# Mutating a nanobody against Echinococcus dynein light chain

The target is dynein light chain from Echinococcus: MRRNKSTKSEESPSSKSMLPITASPERDVRVTIKCFCMPEEMLNYAAMTAEEALRQFSTRKDVAAYVKKQFDEKYGPLWHCVVGRDFGSYVTHQELGFIVFRIDQWAFLLFSTRH

The starting nanobody, numbered sequentially along its chain: QVQLQESGGGLVQPGGSLRLSCAASGSKYGLYRMGWYRQVPGKERELVATIGYFGSADFADSARGRFTISRGNAKNTVYLQMNNLKPEDTAVYYCWSRSYFSRDRQTWGQGTQVTVSS

Here is the predicted structure of the unmutated complex.
């Protein structure tokens, strides 16, 4: 960017998205929960924030940061988020603060620890 | 079960504008991606625009730059502002919603006709 600042510093969300724009409703994104330890409302919020992040940002780091920050803000610190395509994970987490899920090819680990 | 009710369709001249509205009811959480698809007879429904709860929006190429989408989360409503309308925008416009989590999935409105002709 360099350029780069200025007259084109902002693009439409679709040009930044890590998810495809699907022309037909049959090919909309797919969410799969792998395992979790959290209330149903948190499951919904996790999927929501992850999908929004994937549509707003173009890097895994920014997606993870967004999801973690949304969870810190709504549920209090300390949350941690990892985003990738394929990875193993093993973490210590609070009893009602853990989920592993996917949105299409993107794998998410989201968990809380004491602050 | 979520139910969707559209309004705002009608007849308009080329270059004109219309605003479509859609209200969702029957939701426990109100957490939906919402938007609009359209269908011309004999063709499949195609994307116009969708918007997430926090405002991330996707547009079909044909809509980008001419249409805007917004939502009111307190009442679970979504709005499609259509400007500079062209005859090829003539279609039935369907409100659409989908939960972020789970199982199901997609809900459709009854559709509202938009006709762009002189």
């Amino acid at each position: 960017m360099r350029r780069n600042k200025s007259t084109k510093s902002e693009e439409s969300p679709s040009s930044k998205s890590m998810l495809p724009i699907t022309a037909s409703p049959e090919r909309d994104v797919r969410v799969t929960i792998k395992c979790f330890c959290m209330p149903e409302e948190m499951l919904n919020y996790a999927a929501m924030t992850a999908e929004e992040a994937l549509r707003q940002f173009s890097t895994r780091k920014d997606v993870a940061a967004y999801v973690k920050k949304q969870f810190d803000e709504k549920y209090g610190p300390l949350w941690h988020c990892v985003v990738g395509r394929d990875f193993g994970s093993y973490v210590t987490h609070q009893e009602l603060g853990f989920i592993v899920f996917r949105i299409d090819q993107w794998a998410f680990l989201l968990f809380s620890t004491r602050h | 079960q979520v139910q969707l009710q559209e309004s705002g369709g009608g007849l308009v001249q080329p270059g004109g504008s219309l605003r479509l509205s859609c209200a969702a009811s029957g939701s426990k959480y109100g957490l939906y991606r919402m938007g609009w698809y359209r269908q011309v007879p004999g063709k499949e429904r195609e994307l116009v625009a969708t918007i997430g709860y926090f405002g991330s929006a996707d547009f079909a190429d044909s809509a980008r730059g001419r249409f805007t989408i917004s939502r009111g989360n307190a009442k679970n409503t979504v709005y499609l502002q259509m400007n500079n309308l062209k005859p090829e925008d003539t279609a039935v416009y369907y409100c659409w919603s989908r939960s972020y989590f789970s199982r199901d999935r997609q809900t459709w409105g009854q559709g509202t006709q938009v006709t762009v002709s002189s």

All structures and binding outcomes here are computed predictions, with no experiments behind them.

## A57W and Y100K

With the starting design as the running best, the predicted outcome for A57W with Y100K is a large loss. The binder's Tyr100, in CDR3, lies against the target's helical Ala47, Met48 and Glu51 and hydrogen-bonds to Glu52. Lysine could pair with those glutamates, but it lacks the flat ring. Tryptophan adds bulk in CDR2, where Ala57 makes no lasting contact. The mutant cannot be placed reliably, and either mutation could be responsible.

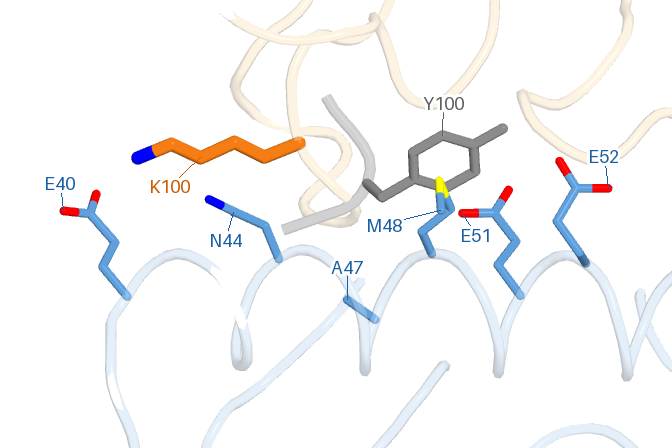
Y100K overlaid on the earlier pose near Ala47, Met48, Glu51 and Glu52, with the old side chain gray, the new one orange and target residues blue. Throughout, dashed lines are the polar contacts of just the one model drawn; some don't hold up in repeat predictions, and the text doesn't count them.

## Y53F and Q106E

The Y53F, Q106E mutant is predicted to bind far more weakly than the running best. The binder's Tyr53 meets the target's Met48, which phenylalanine should also manage. Gln106, in CDR3, hydrogen-bonds to the backbone of the target's Pro25. Glutamate cannot donate that bond and brings negative charge toward an acidic loop, which may explain why no dependable pose emerges.

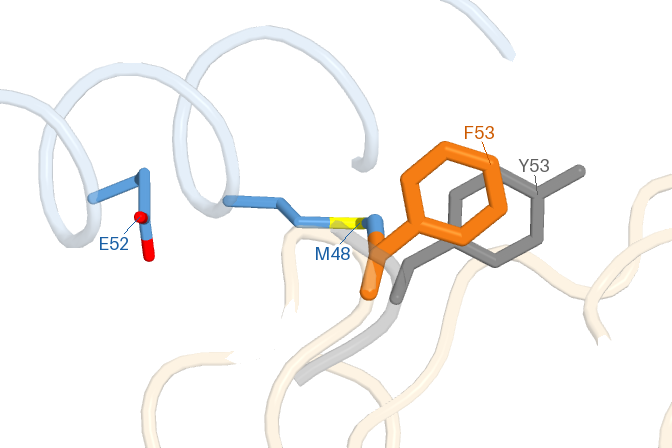
Y53F beside the target's Met48 and Glu52.

## G52N and Y100F

In the model, G52N with Y100F looks like a long step backward. The binder's Gly52 only grazes the target's Glu52, and asparagine may crowd that part of CDR2. Phenylalanine keeps the ring of Tyr100 but removes the hydroxyl available for hydrogen bonding. The placement of the mutant is uncertain.

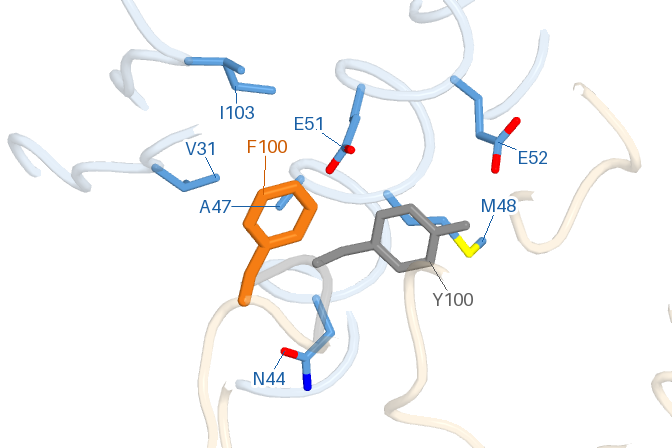
Y100F overlaid on the earlier pose near the target's Met48, Glu51 and Glu52.

## Y29F and S56N

Y29F with S56N seems to hurt predicted binding badly. The binder's Tyr29, in CDR1, just brushes the target's Glu40 and Asn44, while Ser56, in CDR2, hydrogen-bonds to Glu52. Asparagine can donate hydrogen bonds too, but its longer reach may not suit the spacing. No trustworthy pose is available to check this.

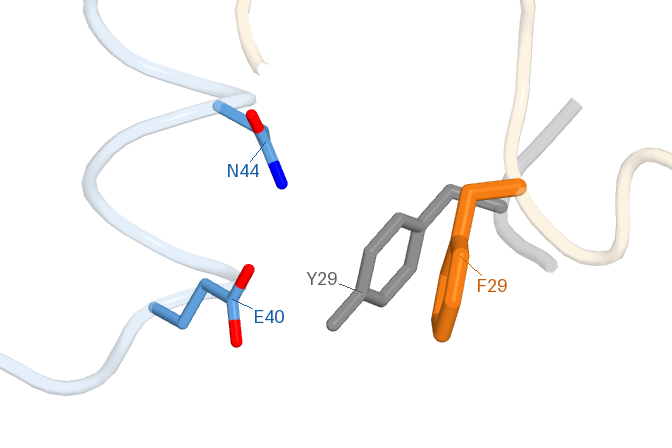
Y29F overlaid on the earlier pose near the target's Glu40 and Asn44.

## R33H and Y100W

The R33H, Y100W mutant is dropped, with much worse predicted binding. The binder's Arg33, in CDR1, sits against the target's Arg55, so histidine might ease repulsion between like charges. Tryptophan, however, changes both the size and the hydrogen-bonding geometry of Tyr100. The complex is too uncertain to separate these effects.

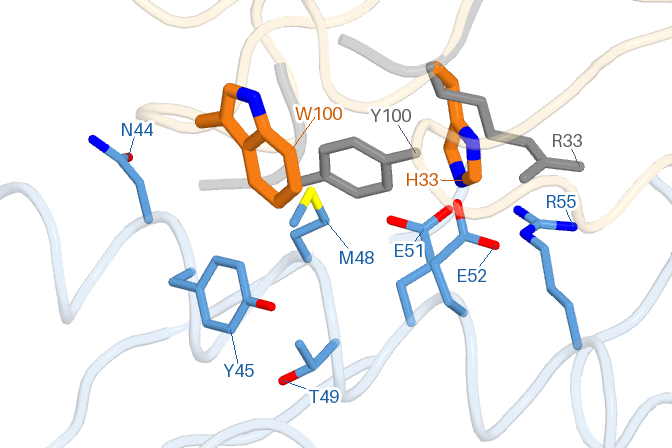
Y100W and R33H overlaid on the earlier pose near the target's Met48, Glu52 and Arg55.

## A57V and F59L

Carrying A57V and F59L, the binder is expected to attach more firmly, and this mutant becomes the running best. Neither new CDR2 side chain keeps contact with the target, and the old Phe59 only skimmed its Ile21, so direct contacts do not explain the gain.

Instead, the pose shifts. In CDR1, the backbone of Gly30 now hydrogen-bonds to the target's Asn44, and Tyr32 settles against Met48 and Glu51. The binder's Leu31 leaves Met48, while framework Tyr37 and Leu47 lose contacts with the target's Ser24 and Ala23. The mutations may act indirectly, by changing how the loops sit.

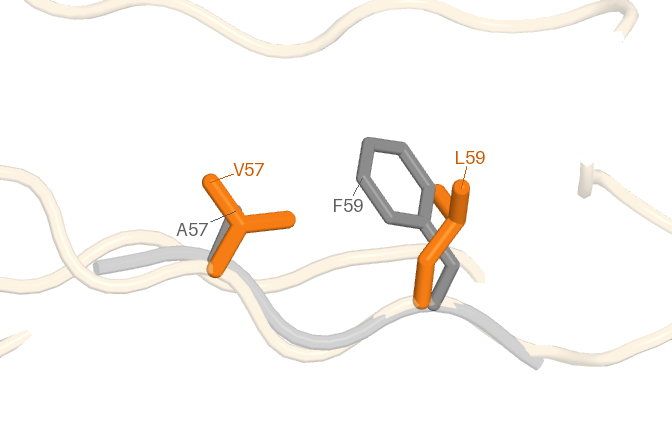
F59L and A57V, with the old binder overlaid on the new pose and no target residue near enough to draw.

## F54L and Y100R

Against the new running best, the computed outcome for F54L with Y100R is a heavy loss. The binder's Phe54, in CDR2, covers the target's Tyr45, Met48, Thr49 and Glu52, and leucine offers less surface. Tyr100 now touches the target's Val31, Ala47 and Met48 and hydrogen-bonds to Glu51. Arginine suits the acid but probably not the nonpolar neighbors. The mutant finds no clear pose.

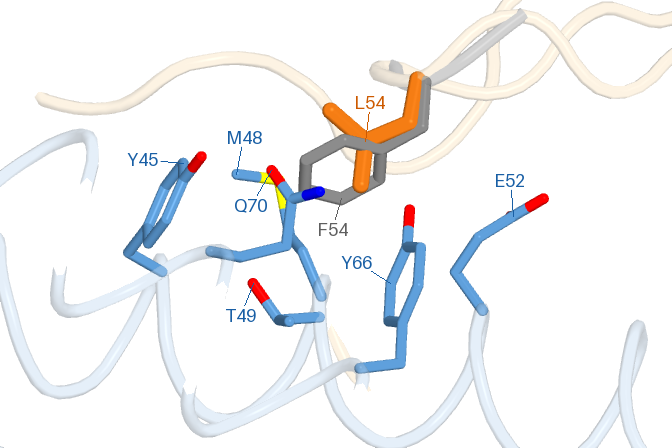
F54L overlaid on the earlier pose near the target's Tyr45, Met48, Thr49 and Glu52.

## Y29F and Y100F

The Y29F, Y100F mutant is modelled as a far weaker binder than the running best. Only hydroxyl groups are removed, yet the placement becomes unreliable. The binder's Tyr29 now rests against the target's Glu40, Glu41 and Asn44, and Tyr100 bonds to Glu51. At least one of these rings probably needs its polar tip in such acidic surroundings.

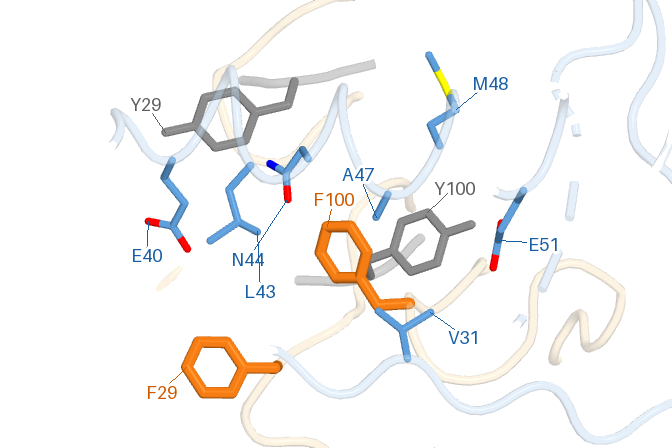
Y100F and Y29F near the target's Glu40, Asn44, Met48 and Glu51.

## F54M and S56L

F54M with S56L looks like a major setback in the prediction. The binder's Met54 keeps the target's Tyr45 and Glu52 but loses Met48 and Thr49. Leu56 touches the target's Glu52, Arg55 and Gln56 but cannot make serine's hydrogen bond. The pose moves, and although the binder's Leu31 regains Met48, its Tyr29 and Gly30 let go of Asn44 and its Tyr32 leaves Met48. Nonpolar bulk seems a poor exchange for a fitted ring and a hydroxyl.

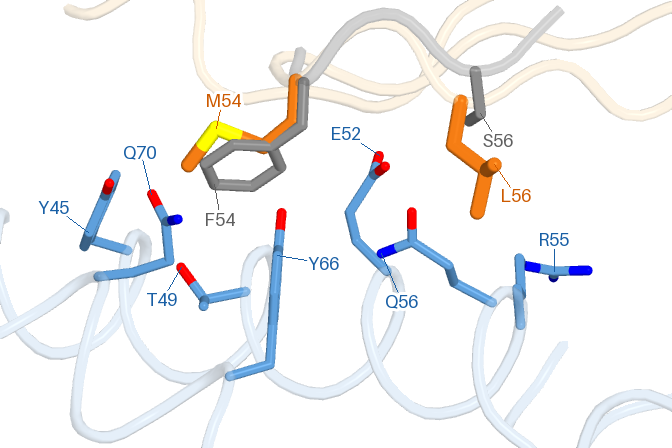
F54M and S56L near the target's Tyr45, Thr49, Glu52 and Arg55.

## S56Y and R105W

S56Y with R105W appears to damage predicted binding severely. The binder's Tyr56 lies against the target's Glu52 and Gln56 without serine's hydrogen bond. In CDR3, Arg105 forms a salt bridge with the target's Asp28 and bonds to the Val29 backbone, whereas tryptophan hardly reaches Pro25. The binder's Phe101 gains contact with Ala47, but its Gly30 loses the Asn44 bond. The lost polar links probably outweigh the added packing.

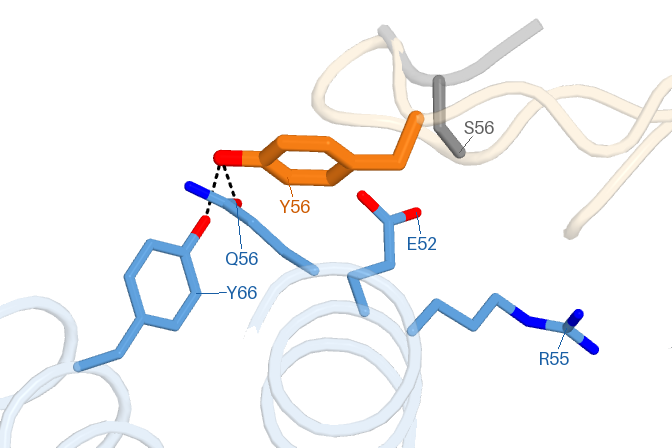
S56Y near the target's Glu52, Arg55 and Gln56.

## F54S and R98Y

The F54S, R98Y mutant is set aside, as it is predicted to bind much worse. Serine gives up the broad coverage of the binder's Phe54 and only grazes the target's Glu41. In CDR3, Tyr98 touches the target's Glu26 but forfeits arginine's salt bridge with Glu51. The pose shifts, and CDR1 loses contacts with the target's Glu41, Asn44 and Glu52. Both mutations remove plausible anchors.

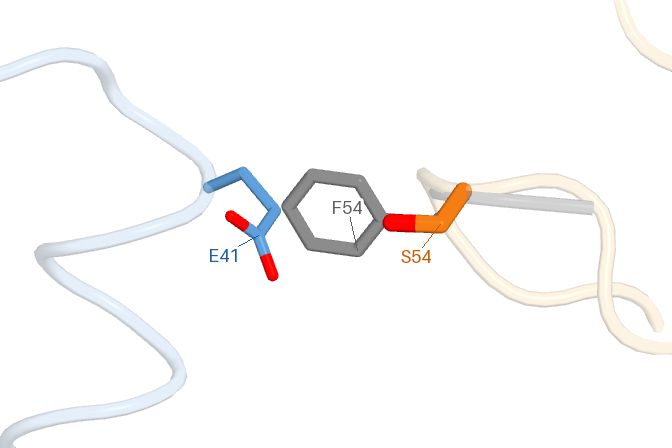
F54S near the target's Glu41, with the old binder overlaid on the new pose.

## Y53F and Y100F

With Y53F and Y100F, the binder is expected to hold far less firmly, and its pose is unresolved. Both rings could still reach the target's Met48, but position 100 loses its hydrogen bond to Glu51. Y100F has now fared badly with three different partners, which points to that hydroxyl without isolating it.

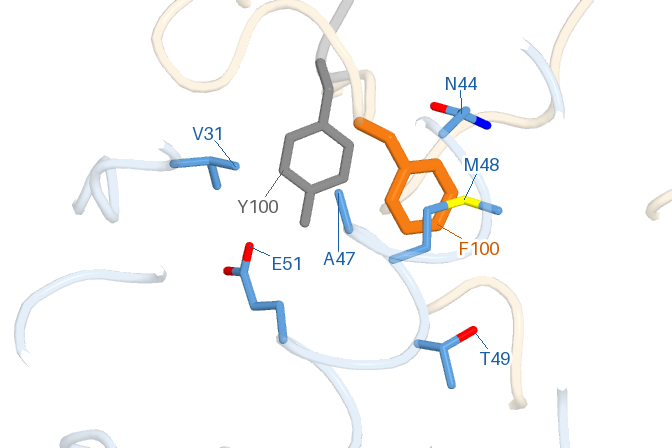
Y100F overlaid on the earlier pose near the target's Val31, Met48 and Glu51.

## R98K and F101R

Relative to the running best, the predicted result for R98K with F101R is a steep loss. Lysine keeps the charge of the binder's Arg98 but has less reach toward the target's Glu51. Phe101, in CDR3, nestles against the target's Ile33, Leu43 and Asn44, a largely hydrophobic spot where arginine's charge would probably be costly. No convincing pose results.

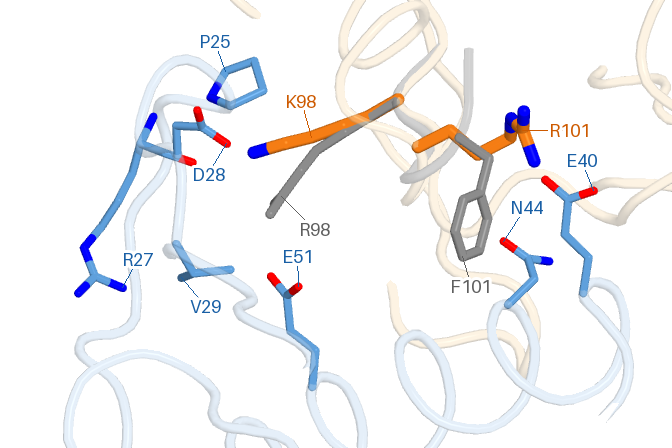
F101R and R98K overlaid on the earlier pose near the target's Asp28, Asn44 and Glu51.

## Y100K and F101T

The Y100K, F101T mutant is computed to bind much more weakly than the running best. It removes neighboring CDR3 rings that together span the target's Val31, Ile33, Leu43, Ala47 and Met48. A flexible lysine and a small threonine are unlikely to cover that nonpolar surface, and the mutant cannot be positioned with confidence.

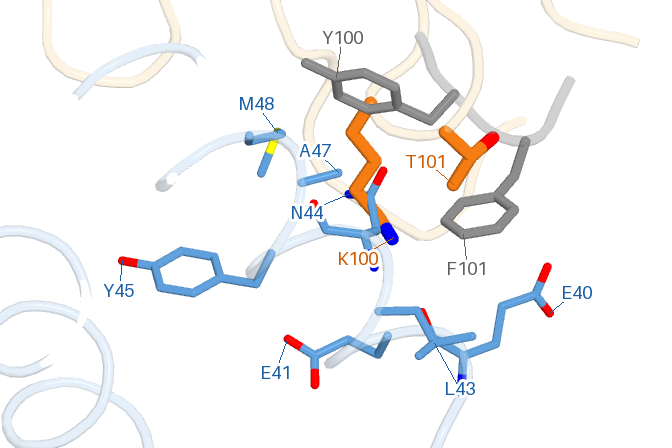
Y100K and F101T overlaid on the earlier pose near the target's Leu43, Asn44, Ala47 and Met48.

## Y32L and D58W

Y32L with D58W looks like an improvement in the model and becomes the running best. The binder's Tyr32 touches the target's Met48 and Glu51 and hydrogen-bonds to Glu52, while leucine makes no lasting contact. In CDR2, Asp58 gives up its salt bridge with the target's Arg55, and tryptophan lies against Pro25, a good partner for an aromatic ring.

The pose shifts again. The binder's Lys28 gains a salt bridge with the target's Glu40, and Leu31 meets Asn44 and Tyr45. Meanwhile, the binder's Gly30, Phe54 and Tyr100 lose Asn44, Tyr45 and Val31, respectively. The new arrangement apparently repays these losses, though neither mutation can be credited alone.

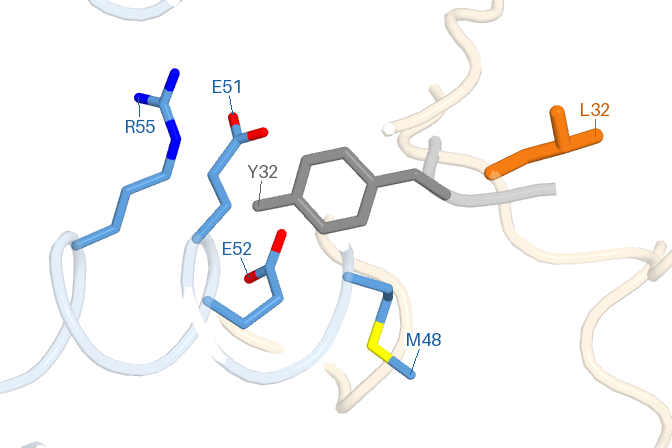
Y32L near the target's Met48, Glu51, Glu52 and Arg55.

## R33Q and Y100R

R33Q with Y100R seems to hurt modelled binding greatly. Although still near the target's Arg55, the binder's Arg33 now forms salt bridges with Glu26 and Glu52, which neutral glutamine cannot do. Arginine at 100 restores a positive charge but sacrifices the ring against the target's Met48, Glu51 and Glu52. The resulting pose is unreliable.

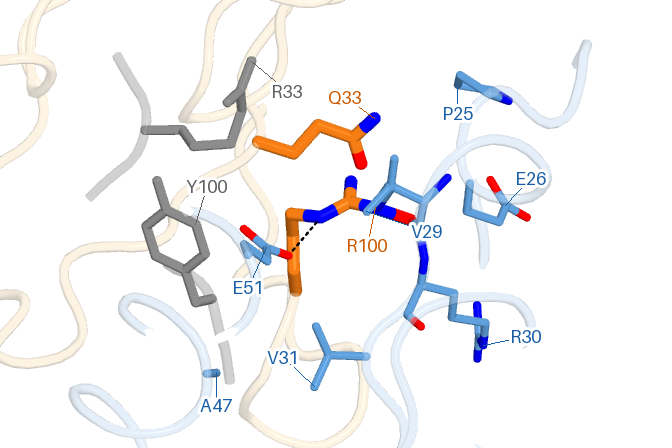
Y100R and R33Q near the target's Glu26, Val31, Ala47 and Glu51.

## L31A and R98K

The L31A, R98K mutant is discarded, with far poorer predicted binding and no settled pose. Alanine is probably too short to preserve the contact of the binder's Leu31 with the target's Asn44 and Tyr45. Arg98 now bridges the target's Glu26 and Glu51, which lysine's single amino group may struggle to match.

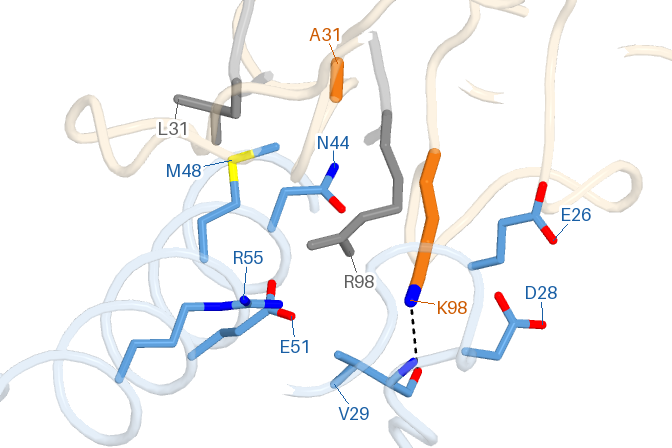
R98K and L31A near the target's Glu26, Asn44 and Glu51.

## The final design

The best design carries Y32L, A57V, D58W and F59L. It has a confidently modelled interface and is predicted to bind far better than the start.

Its sequence: QVQLQESGGGLVQPGGSLRLSCAASGSKYGLLRMGWYRQVPGKERELVATIGYFGSVWLADSARGRFTISRGNAKNTVYLQMNNLKPEDTAVYYCWSRSYFSRDRQTWGQGTQVTVSS

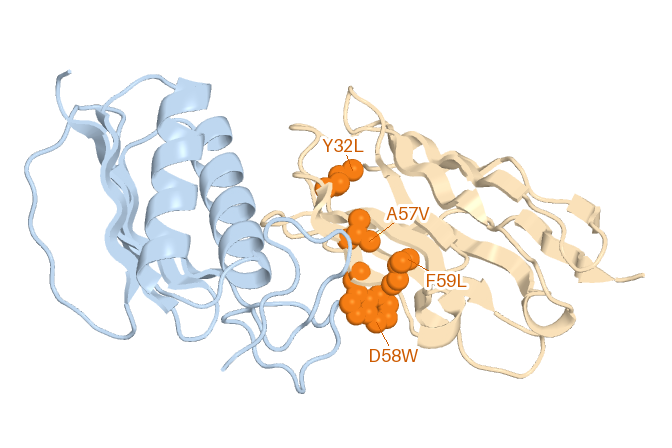
The whole final complex, with the target pale blue, the binder pale orange and the side chains that differ from the start as orange spheres.

## What this target wants

The predictions favor aromatic side chains along the target helix that carries Met48. The binder's Tyr53 and Phe54 meet that methionine, and Phe54 also reaches Tyr66 and Gln70. Tyr100 combines packing with a hydrogen bond to Glu52, while Phe101 covers the target's Val31, Ile33 and Leu43. The binder's Leu31 supplies nonpolar contact at Asn44 and Tyr45, and Trp58 at Pro25.

The target's glutamates appear to want positive charges and hydroxyls. The binder's Arg33 and Arg98 share Glu26 and reach Glu52 and Glu51, respectively. Its Lys28 and Tyr29 engage Glu40, and the small Ser56 bonds to Glu52.

Because mutations came in pairs, individual roles remain inferences. Still, the predictions argue against replacing Tyr100, even with another ring, removing the rings at 54 or 101, enlarging Ser56, or exchanging the interface arginines. They leave more freedom at binder positions 32 and 57 to 59, where the favorable changes came with a shift of the whole pose.